Interviewer: The target is a PAS domain-containing protein from Rhodospirillales: MAEYKGIERRLVFRLLDYWEKKKNGRKMPALDDIKASELGDDWDWCFLILLGDEGENATFHHVGSLIWPTDRSPLVGKEVSSCAEESLIKQATRFMPRVLELGVPVSIGGECLDGGDKLLYRSTLMPLSSDDEFVDALFGGANCRKVTNK

The starting minibinder is: NNLEDKKLFIVDYKGITYFIFGRPVDPDDDTEINFSRSVSYEKDGKSDSKTLTRSELDEVMDYFYNINN

The two are predicted to dock like this:
């Protein structure tokens, strides 16, 4: 059986480490510092959110296919707040206001529902800024494993 | 010790949501994190604060770091 059996906790820490290295002496990296090619296979577990003026109208810019399967209605271009469905991505963005308030990475561990499945998940959500002052985007990632029912 | 290295960990464990701040033990190496025992938490929609014992903190953070528990 070659299926994924456990939570890849190292994803959260790989992403935190990547974010820290891209920060390069600033408070946070810019969106342009985040490179899909550098993240490799991890990119499919990542997502990006763009913030409007003063943090309004947060919208999905990228959502990895391992977080949101391609057979679902696409999220790119949609507001984060419009995701009402119980899902991994909803849980991974649950504390977006805390990231904006604190200006620091926020990581989450727990269980959630997604498409009728119970998942054990770990996620992180990290602030980005083009001017090192105002958060204007968010870099996130999450992975999970299905919890056996019964 | 400064705010720029601070990270927040939110851990849903045994019906309680813990809000735990951490900092790298070594500011040049963020693989080991020193977690505050002074936490806030939510249970049944209500929020409060407490100081965890070292053992309680270790249990919560072991859950976060381990997937086999």
């Amino acid at each position: 059986m070659a299926e994924y059996k456990g939570i890849e906790r190292r994803l959260v820490f790989r992403l935190l480490d990547y974010w820290e290295k891209k920060k390069n002496g600033r408070k946070m990296p810019a969106l342009d510092d985040i490179k899909a090619s550098e993240l490799g296979d991890d990119w499919d577990w990542c997502f990006l959110i763009l913030l409007g003026d003063e943090g309004e109208n947060a919208t999905f810019h990228h959502v990895g296919s391992l977080i949101w399967p391609t057979d679902r209605s696409p999220l790119v271009g949609k507001e984060v707040s419009s995701c009402a469905e119980e899902s991994l991505i909803k849980q991974a963005t649950r504390f977006m206001p805390r990231v904006l308030e604190l200006g620091v990475p926020v990581s989450i561990g727990g269980e959630c529902l997604d498409g009728g499945d119970k998942l054990l998940y770990r996620s992180t959500l990290m602030p980005l800024s083009s001017d090192d002052e105002f958060v204007d985007a968010l870099f996130g990632g999450a992975n999970c494993r299905k919890v056996t029912n019964k | 010790n400064n705010l720029e290295d601070k990270k927040l960990f939110i851990v849903d464990y045994k019906g309680i949501t813990y809000f735990i701040f951490g900092r790298p033990v070594d500011p040049d190496d963020d693989t080991e994190i020193n977690f505050s025992r002074s936490v806030s938490y939510e249970k049944d929609g209500k929020s409060d604060s407490k100081t965890l014992t070292r053992s309680e903190l270790d249990e919560v953070m072991d859950y976060f770091y381990n997937i086999n528990n």

Nothing here is measured; structures and outcomes alike are computed predictions.

Is the candidate with Y to F at position 63 predicted to bind better, worse or the same?

Designer: Worse. The binder's Y63 grazes target G110, E111 and L120, while F63 settles against G110 and L120. Closer packing doesn't explain the loss, though the hydroxyl may suit this partly polar spot. The start remains the parent, the design each replacement is made on and compared with.

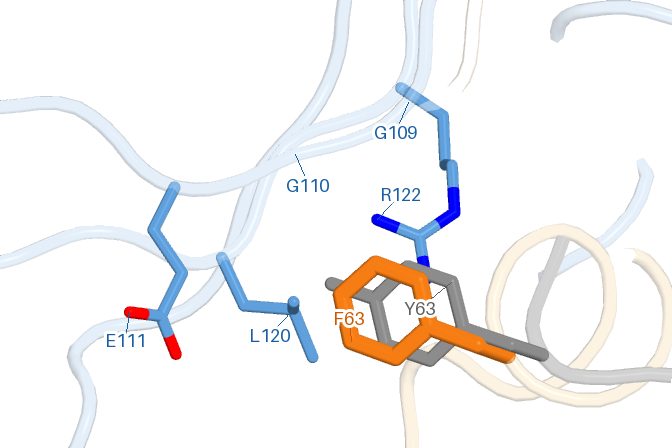
Y to F at position 63 near target G110, E111 and L120, with the old side chain gray, the new one orange and target residues blue. Here and below, any dashes link polar atoms that lie close in one sampled model; the text counts only contacts that most of the models share.

Interviewer: Would L to Y at position 3, K to L at 7 and Y to V at 65 together compromise the hold?

Designer: Yes, severely, the prediction says. In the parent, L3 brushes target V104, Y65 rests on target F13, and K7 lies against target L16, E20 and P105, forming a salt bridge with E20. The candidate cannot be placed reliably. Losing that charge pair or the ring at 65 could matter, but the effects can't be separated.

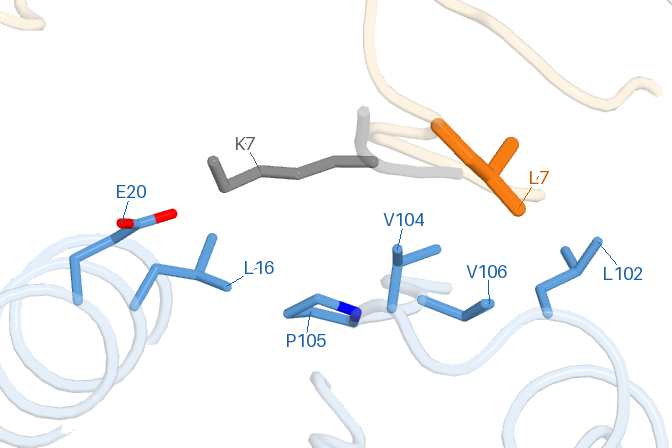
K to L at position 7, near target L16, E20 and P105.

Interviewer: What follows from K to R at position 6, L to I at 8 and Y to F at 63?

Designer: Predicted binding becomes much weaker. Binder R6 stays peripheral, I8 keeps the backbone bonds to target P105 and S107 while adding V104, and F63 meets target L120. Elsewhere, binder K7 loses target P105 and binder F21 loses target L102. F63 hurts alone, so the other two probably add to the damage, perhaps by shifting the binder's first strand.

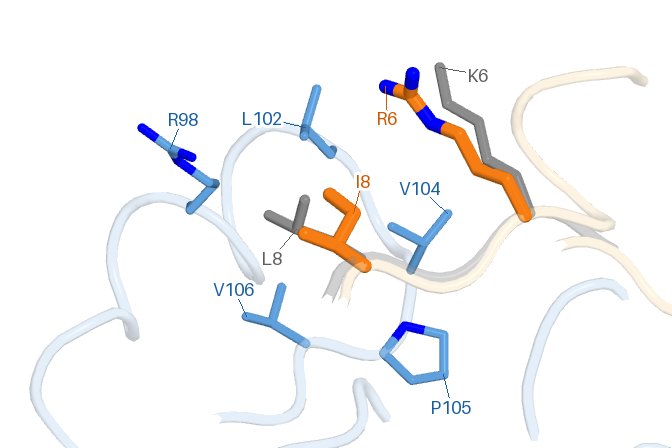
L to I at position 8 and K to R at 6, near target L102, V104, P105 and V106.

Interviewer: How does D's neighbour in chemistry, glutamate, fare in F to E at position 64?

Designer: Far worse in the prediction. The parent's F64 reaches from the helix to target F13, I108, G109 and R122, and its backbone bonds to R122. With E64, no dependable arrangement emerges. Burying a charge in this largely nonpolar patch is probably costly.

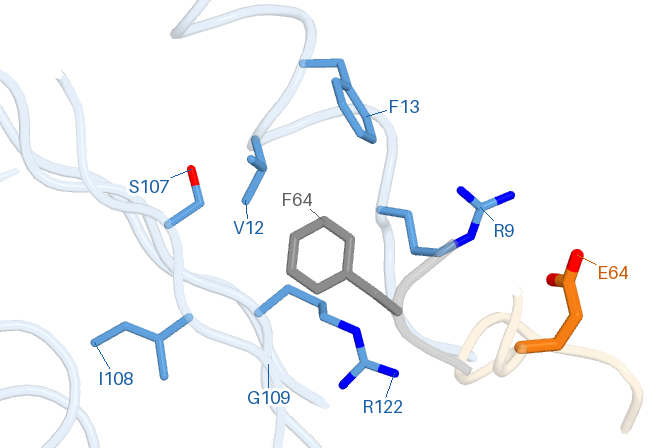
F to E at position 64, laid onto the parent's pose, near target F13, I108, G109 and R122.

Interviewer: Would D to Q at position 30 loosen the hold?

Designer: Unlikely; it is predicted to tighten. The binder's loop residue D30 sits near target D17, another negative charge. Neutral, longer Q30 lies against L16, D17 and E20 on the target's helix, plausibly trading repulsion for packing. This becomes the parent.

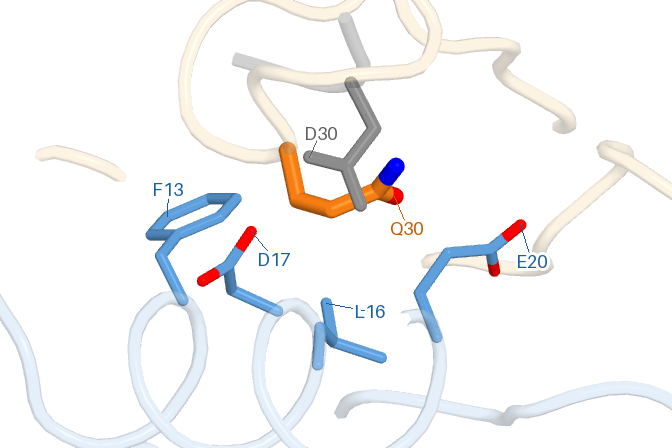
D to Q at position 30, near target L16, D17 and E20.

Interviewer: What consequence does N to L at position 68 have?

Designer: Modelled binding becomes stronger. Binder N68 only skims target R145, whereas L68 nestles against target Y121, R122, N143 and C144. A nonpolar side chain seems to anchor the binder's tail on these strands. L68 is carried forward.

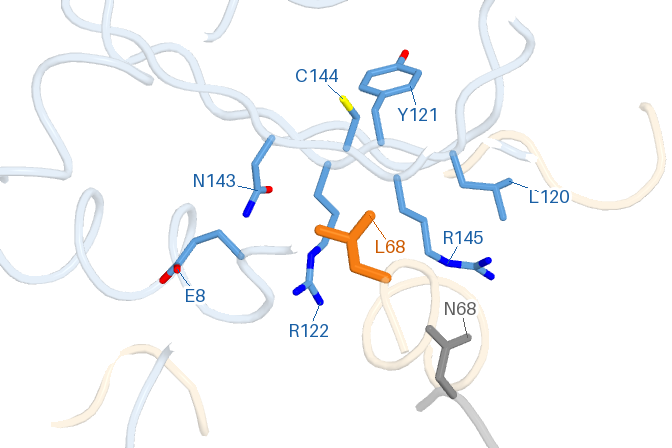
N to L at position 68, with the old binder laid onto the new pose, near target Y121, R122, N143 and C144.

Interviewer: Is N to S at position 2 better, worse or the same?

Designer: About the same, as computed. Neither residue makes lasting contact with the target, so the parent stays.

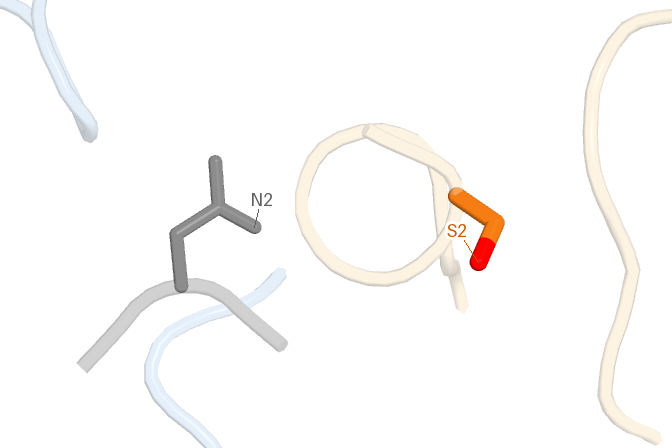
N to S at position 2, with the old binder laid onto the new pose and no target residue close enough to draw.

Interviewer: Would K to L at position 6 compromise the grip?

Designer: Unlikely; the predicted grip hardly changes. Binder K6 grazes target V104, and L6 grazes V104 and P105, apparently too lightly to matter. It isn't adopted here.

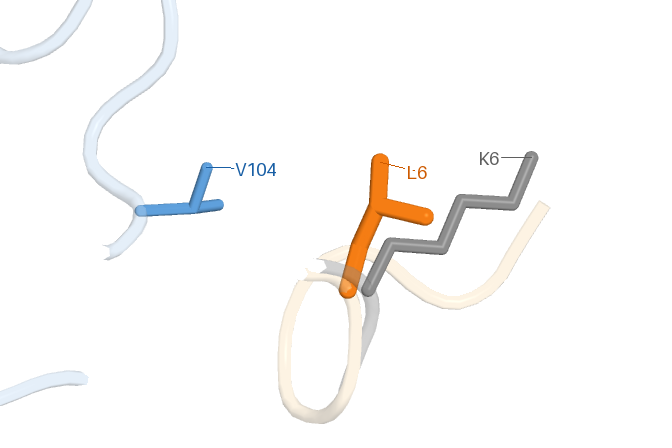
K to L at position 6, beside target V104.

Interviewer: What happens with D to G at position 5, K to L at 6 and I to F at 33?

Designer: Predicted binding strengthens. The parent's D5 and I33 have no steady contacts. Now G5 brushes target E20, F33 rests against target F13, and L6 stays marginal. Binder E4 also gains a salt bridge with target K23. Aromatic packing or a more flexible, less acidic loop could be responsible, but neither is isolated. All three replacements enter the parent.

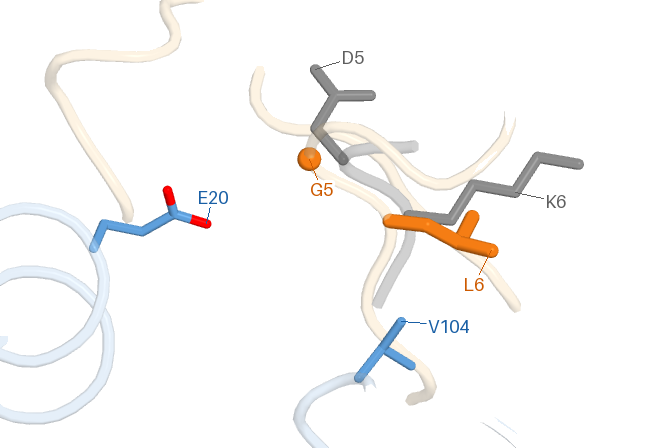
D to G at position 5 and K to L at 6, near target E20 and V104.

Interviewer: How does the candidate with E to G at position 4, I to Y at 10 and L to T at 68 compare?

Designer: It is predicted to be worse. Binder G4 gives up the salt bridge with target K23, along with an unfavorable approach to E20. Y10 keeps I10's contacts and adds target I108 and a hydrogen bond to R98. T68 hydrogen-bonds to target R122 and N143, where leucine packs. The new bonds may not repay what is lost, though no single replacement can be blamed.

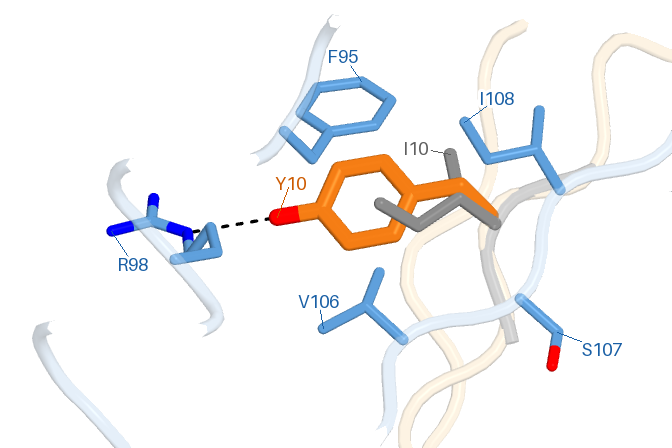
I to Y at position 10, near target F95, R98, V106 and I108.

Interviewer: Would I to L at position 67 weaken the hold?

Designer: Unlikely; it is expected to stay the same. Both side chains cover target G109, G110, L120 and R122, and the backbone bond to R145 persists. Either shape seems to fit, and the parent keeps I67.

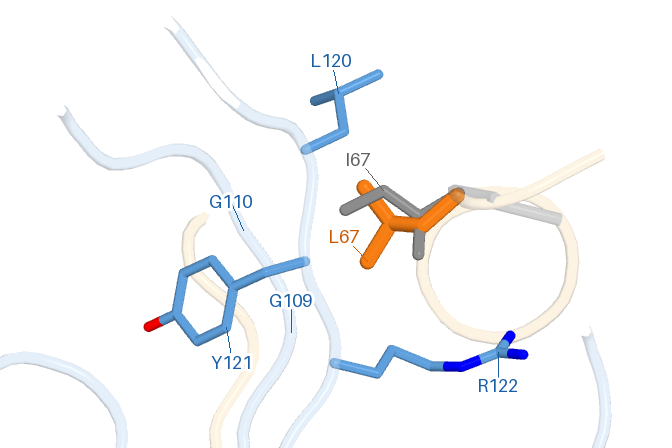
I to L at position 67, near target G109, G110, L120 and R122.

Interviewer: What does I to Q at position 10 do?

Designer: Computed binding becomes weaker. Binder Q10 keeps the backbone bonds to target S107 and G109 and the contact with F95, but exchanges V106 for I108. Binder L8 also gains target R98. A polar amide probably suits this greasy surface less well than isoleucine, which stays.

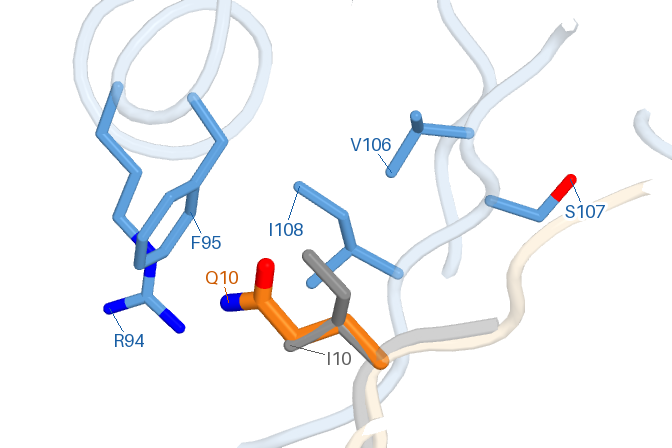
I to Q at position 10, near target F95, V106 and I108.

Interviewer: Is D to E at position 12 better or worse than the parent?

Designer: About the same in the prediction. Either acid forms a salt bridge with target R94 and a backbone bond with G109, so the extra length appears tolerated. The parent retains D12.

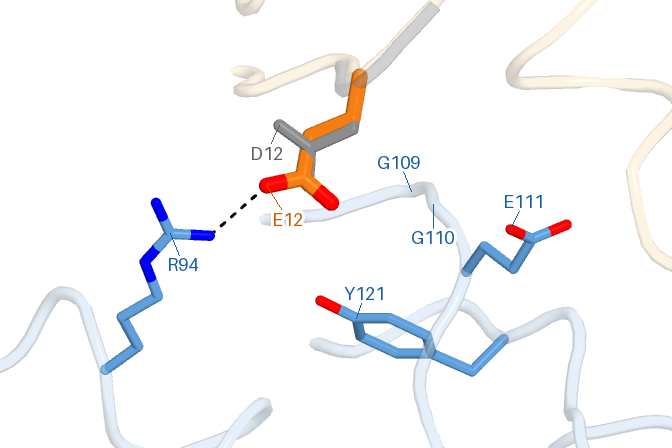
D to E at position 12, near target R94 and G109.

Interviewer: Would L to F at position 6 compromise binding?

Designer: Unlikely; modelled binding holds steady. Like leucine, the ring only skims target V104 and P105. Binder L3 gains contact with target L102 without evident benefit, and the parent is unchanged.

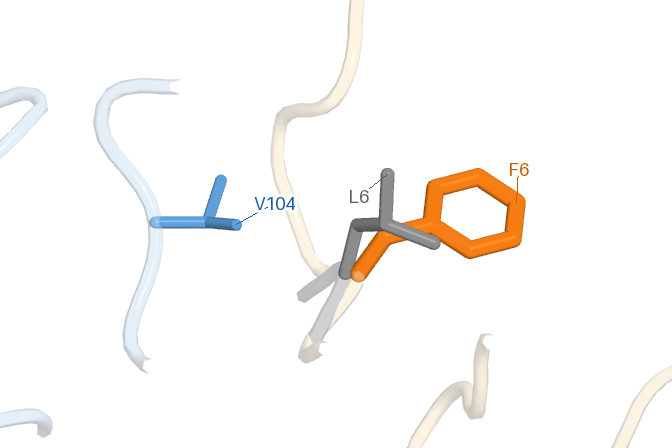
L to F at position 6, beside target V104.

Interviewer: What consequence does T to G at position 31 have?

Designer: Essentially none is predicted. Binder T31 lightly touches target F13, and G31 lightly touches R10 and F13. The side chain seems to contribute little, and threonine stays.

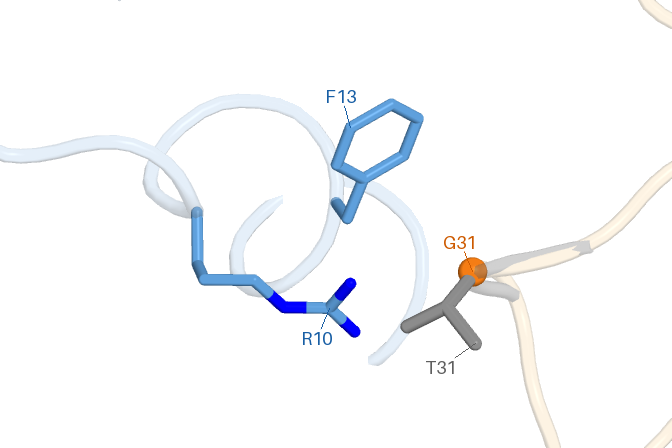
T to G at position 31, near target R10 and F13.

Interviewer: Where does N to D at position 69 stand against the parent?

Designer: Roughly level, as computed. Binder D69 keeps the backbone bond to target R145 but loses asparagine's hydrogen bond to R9. Binder F33 loses target F13, while binder F64 gains target S107. These shifts may be minor or may cancel, and the parent keeps N69.

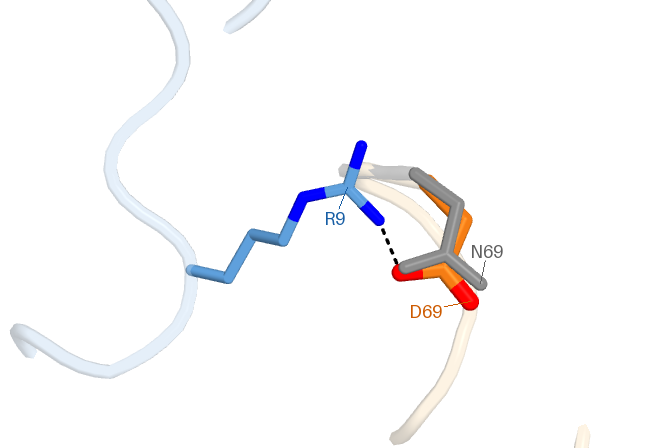
N to D at position 69, beside target R9.

Interviewer: Would F to Q at position 64 compromise the hold?

Designer: Yes, the predicted loss is large. Of phenylalanine's target partners, F13, I108, G109 and R122, glutamine retains only G109. Binder Y65 loses its backbone bond to target R122 and binder I67 loses G109, although binder L68 gains target L120. Since neutral glutamine and charged glutamate both fare badly, the missing ring is probably the main problem.

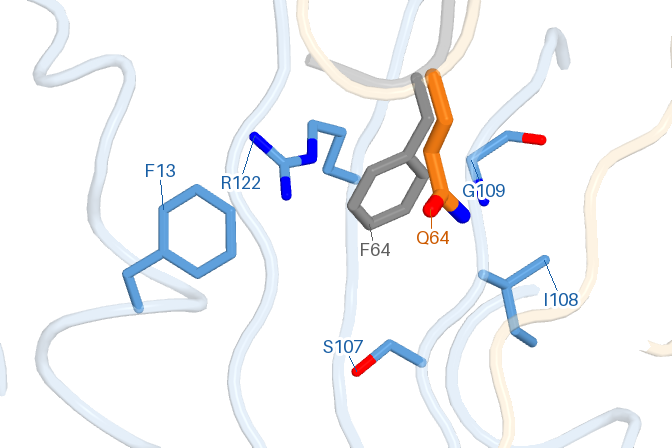
F to Q at position 64, near target F13, I108, G109 and R122.

Interviewer: Which design ranks best overall?

Designer: The one carrying D to G at position 5, K to L at 6, D to Q at 30, I to F at 33 and N to L at 68. It is predicted to bind far better than the start, with a confidently modelled interface.

Its sequence is: NNLEGLKLFIVDYKGITYFIFGRPVDPDDQTEFNFSRSVSYEKDGKSDSKTLTRSELDEVMDYFYNILN

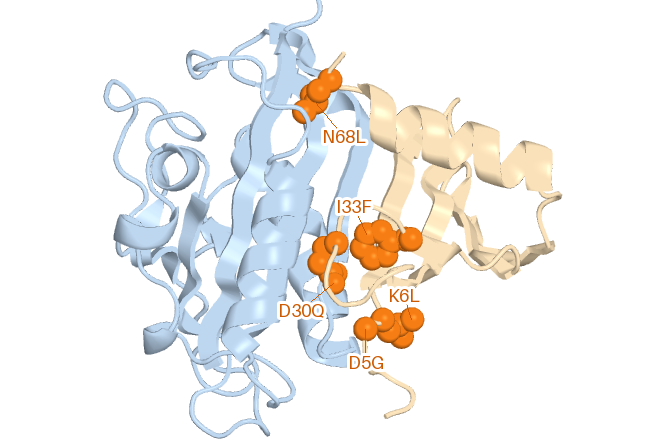
The whole final complex, with the target pale blue, the binder pale orange and side chains that differ from the start as orange spheres.

Interviewer: What does this target want from a binder?

Designer: The predictions favor a binder strand whose positions 8, 10 and 12 pair with the backbone of target P105, S107 and G109. It carries nonpolar I10 against target F95 and V106, flanked by K7 facing target E20 and either acid at 12 facing target R94. Binder F19 and F21 cover target F95, R98 and L102.

They also favor an aromatic ring at binder position 64 against target F13 and I108, isoleucine or leucine at 67, leucine at 68, and neutral glutamine at 30 beside target D17. Phenylalanine at 33 may help, while positions 2, 6, 31 and 69 tolerate the single replacements tried. They disfavor polar side chains at 64, glutamine at 10, an acid at 30 and removing the hydroxyl from the binder's Y63.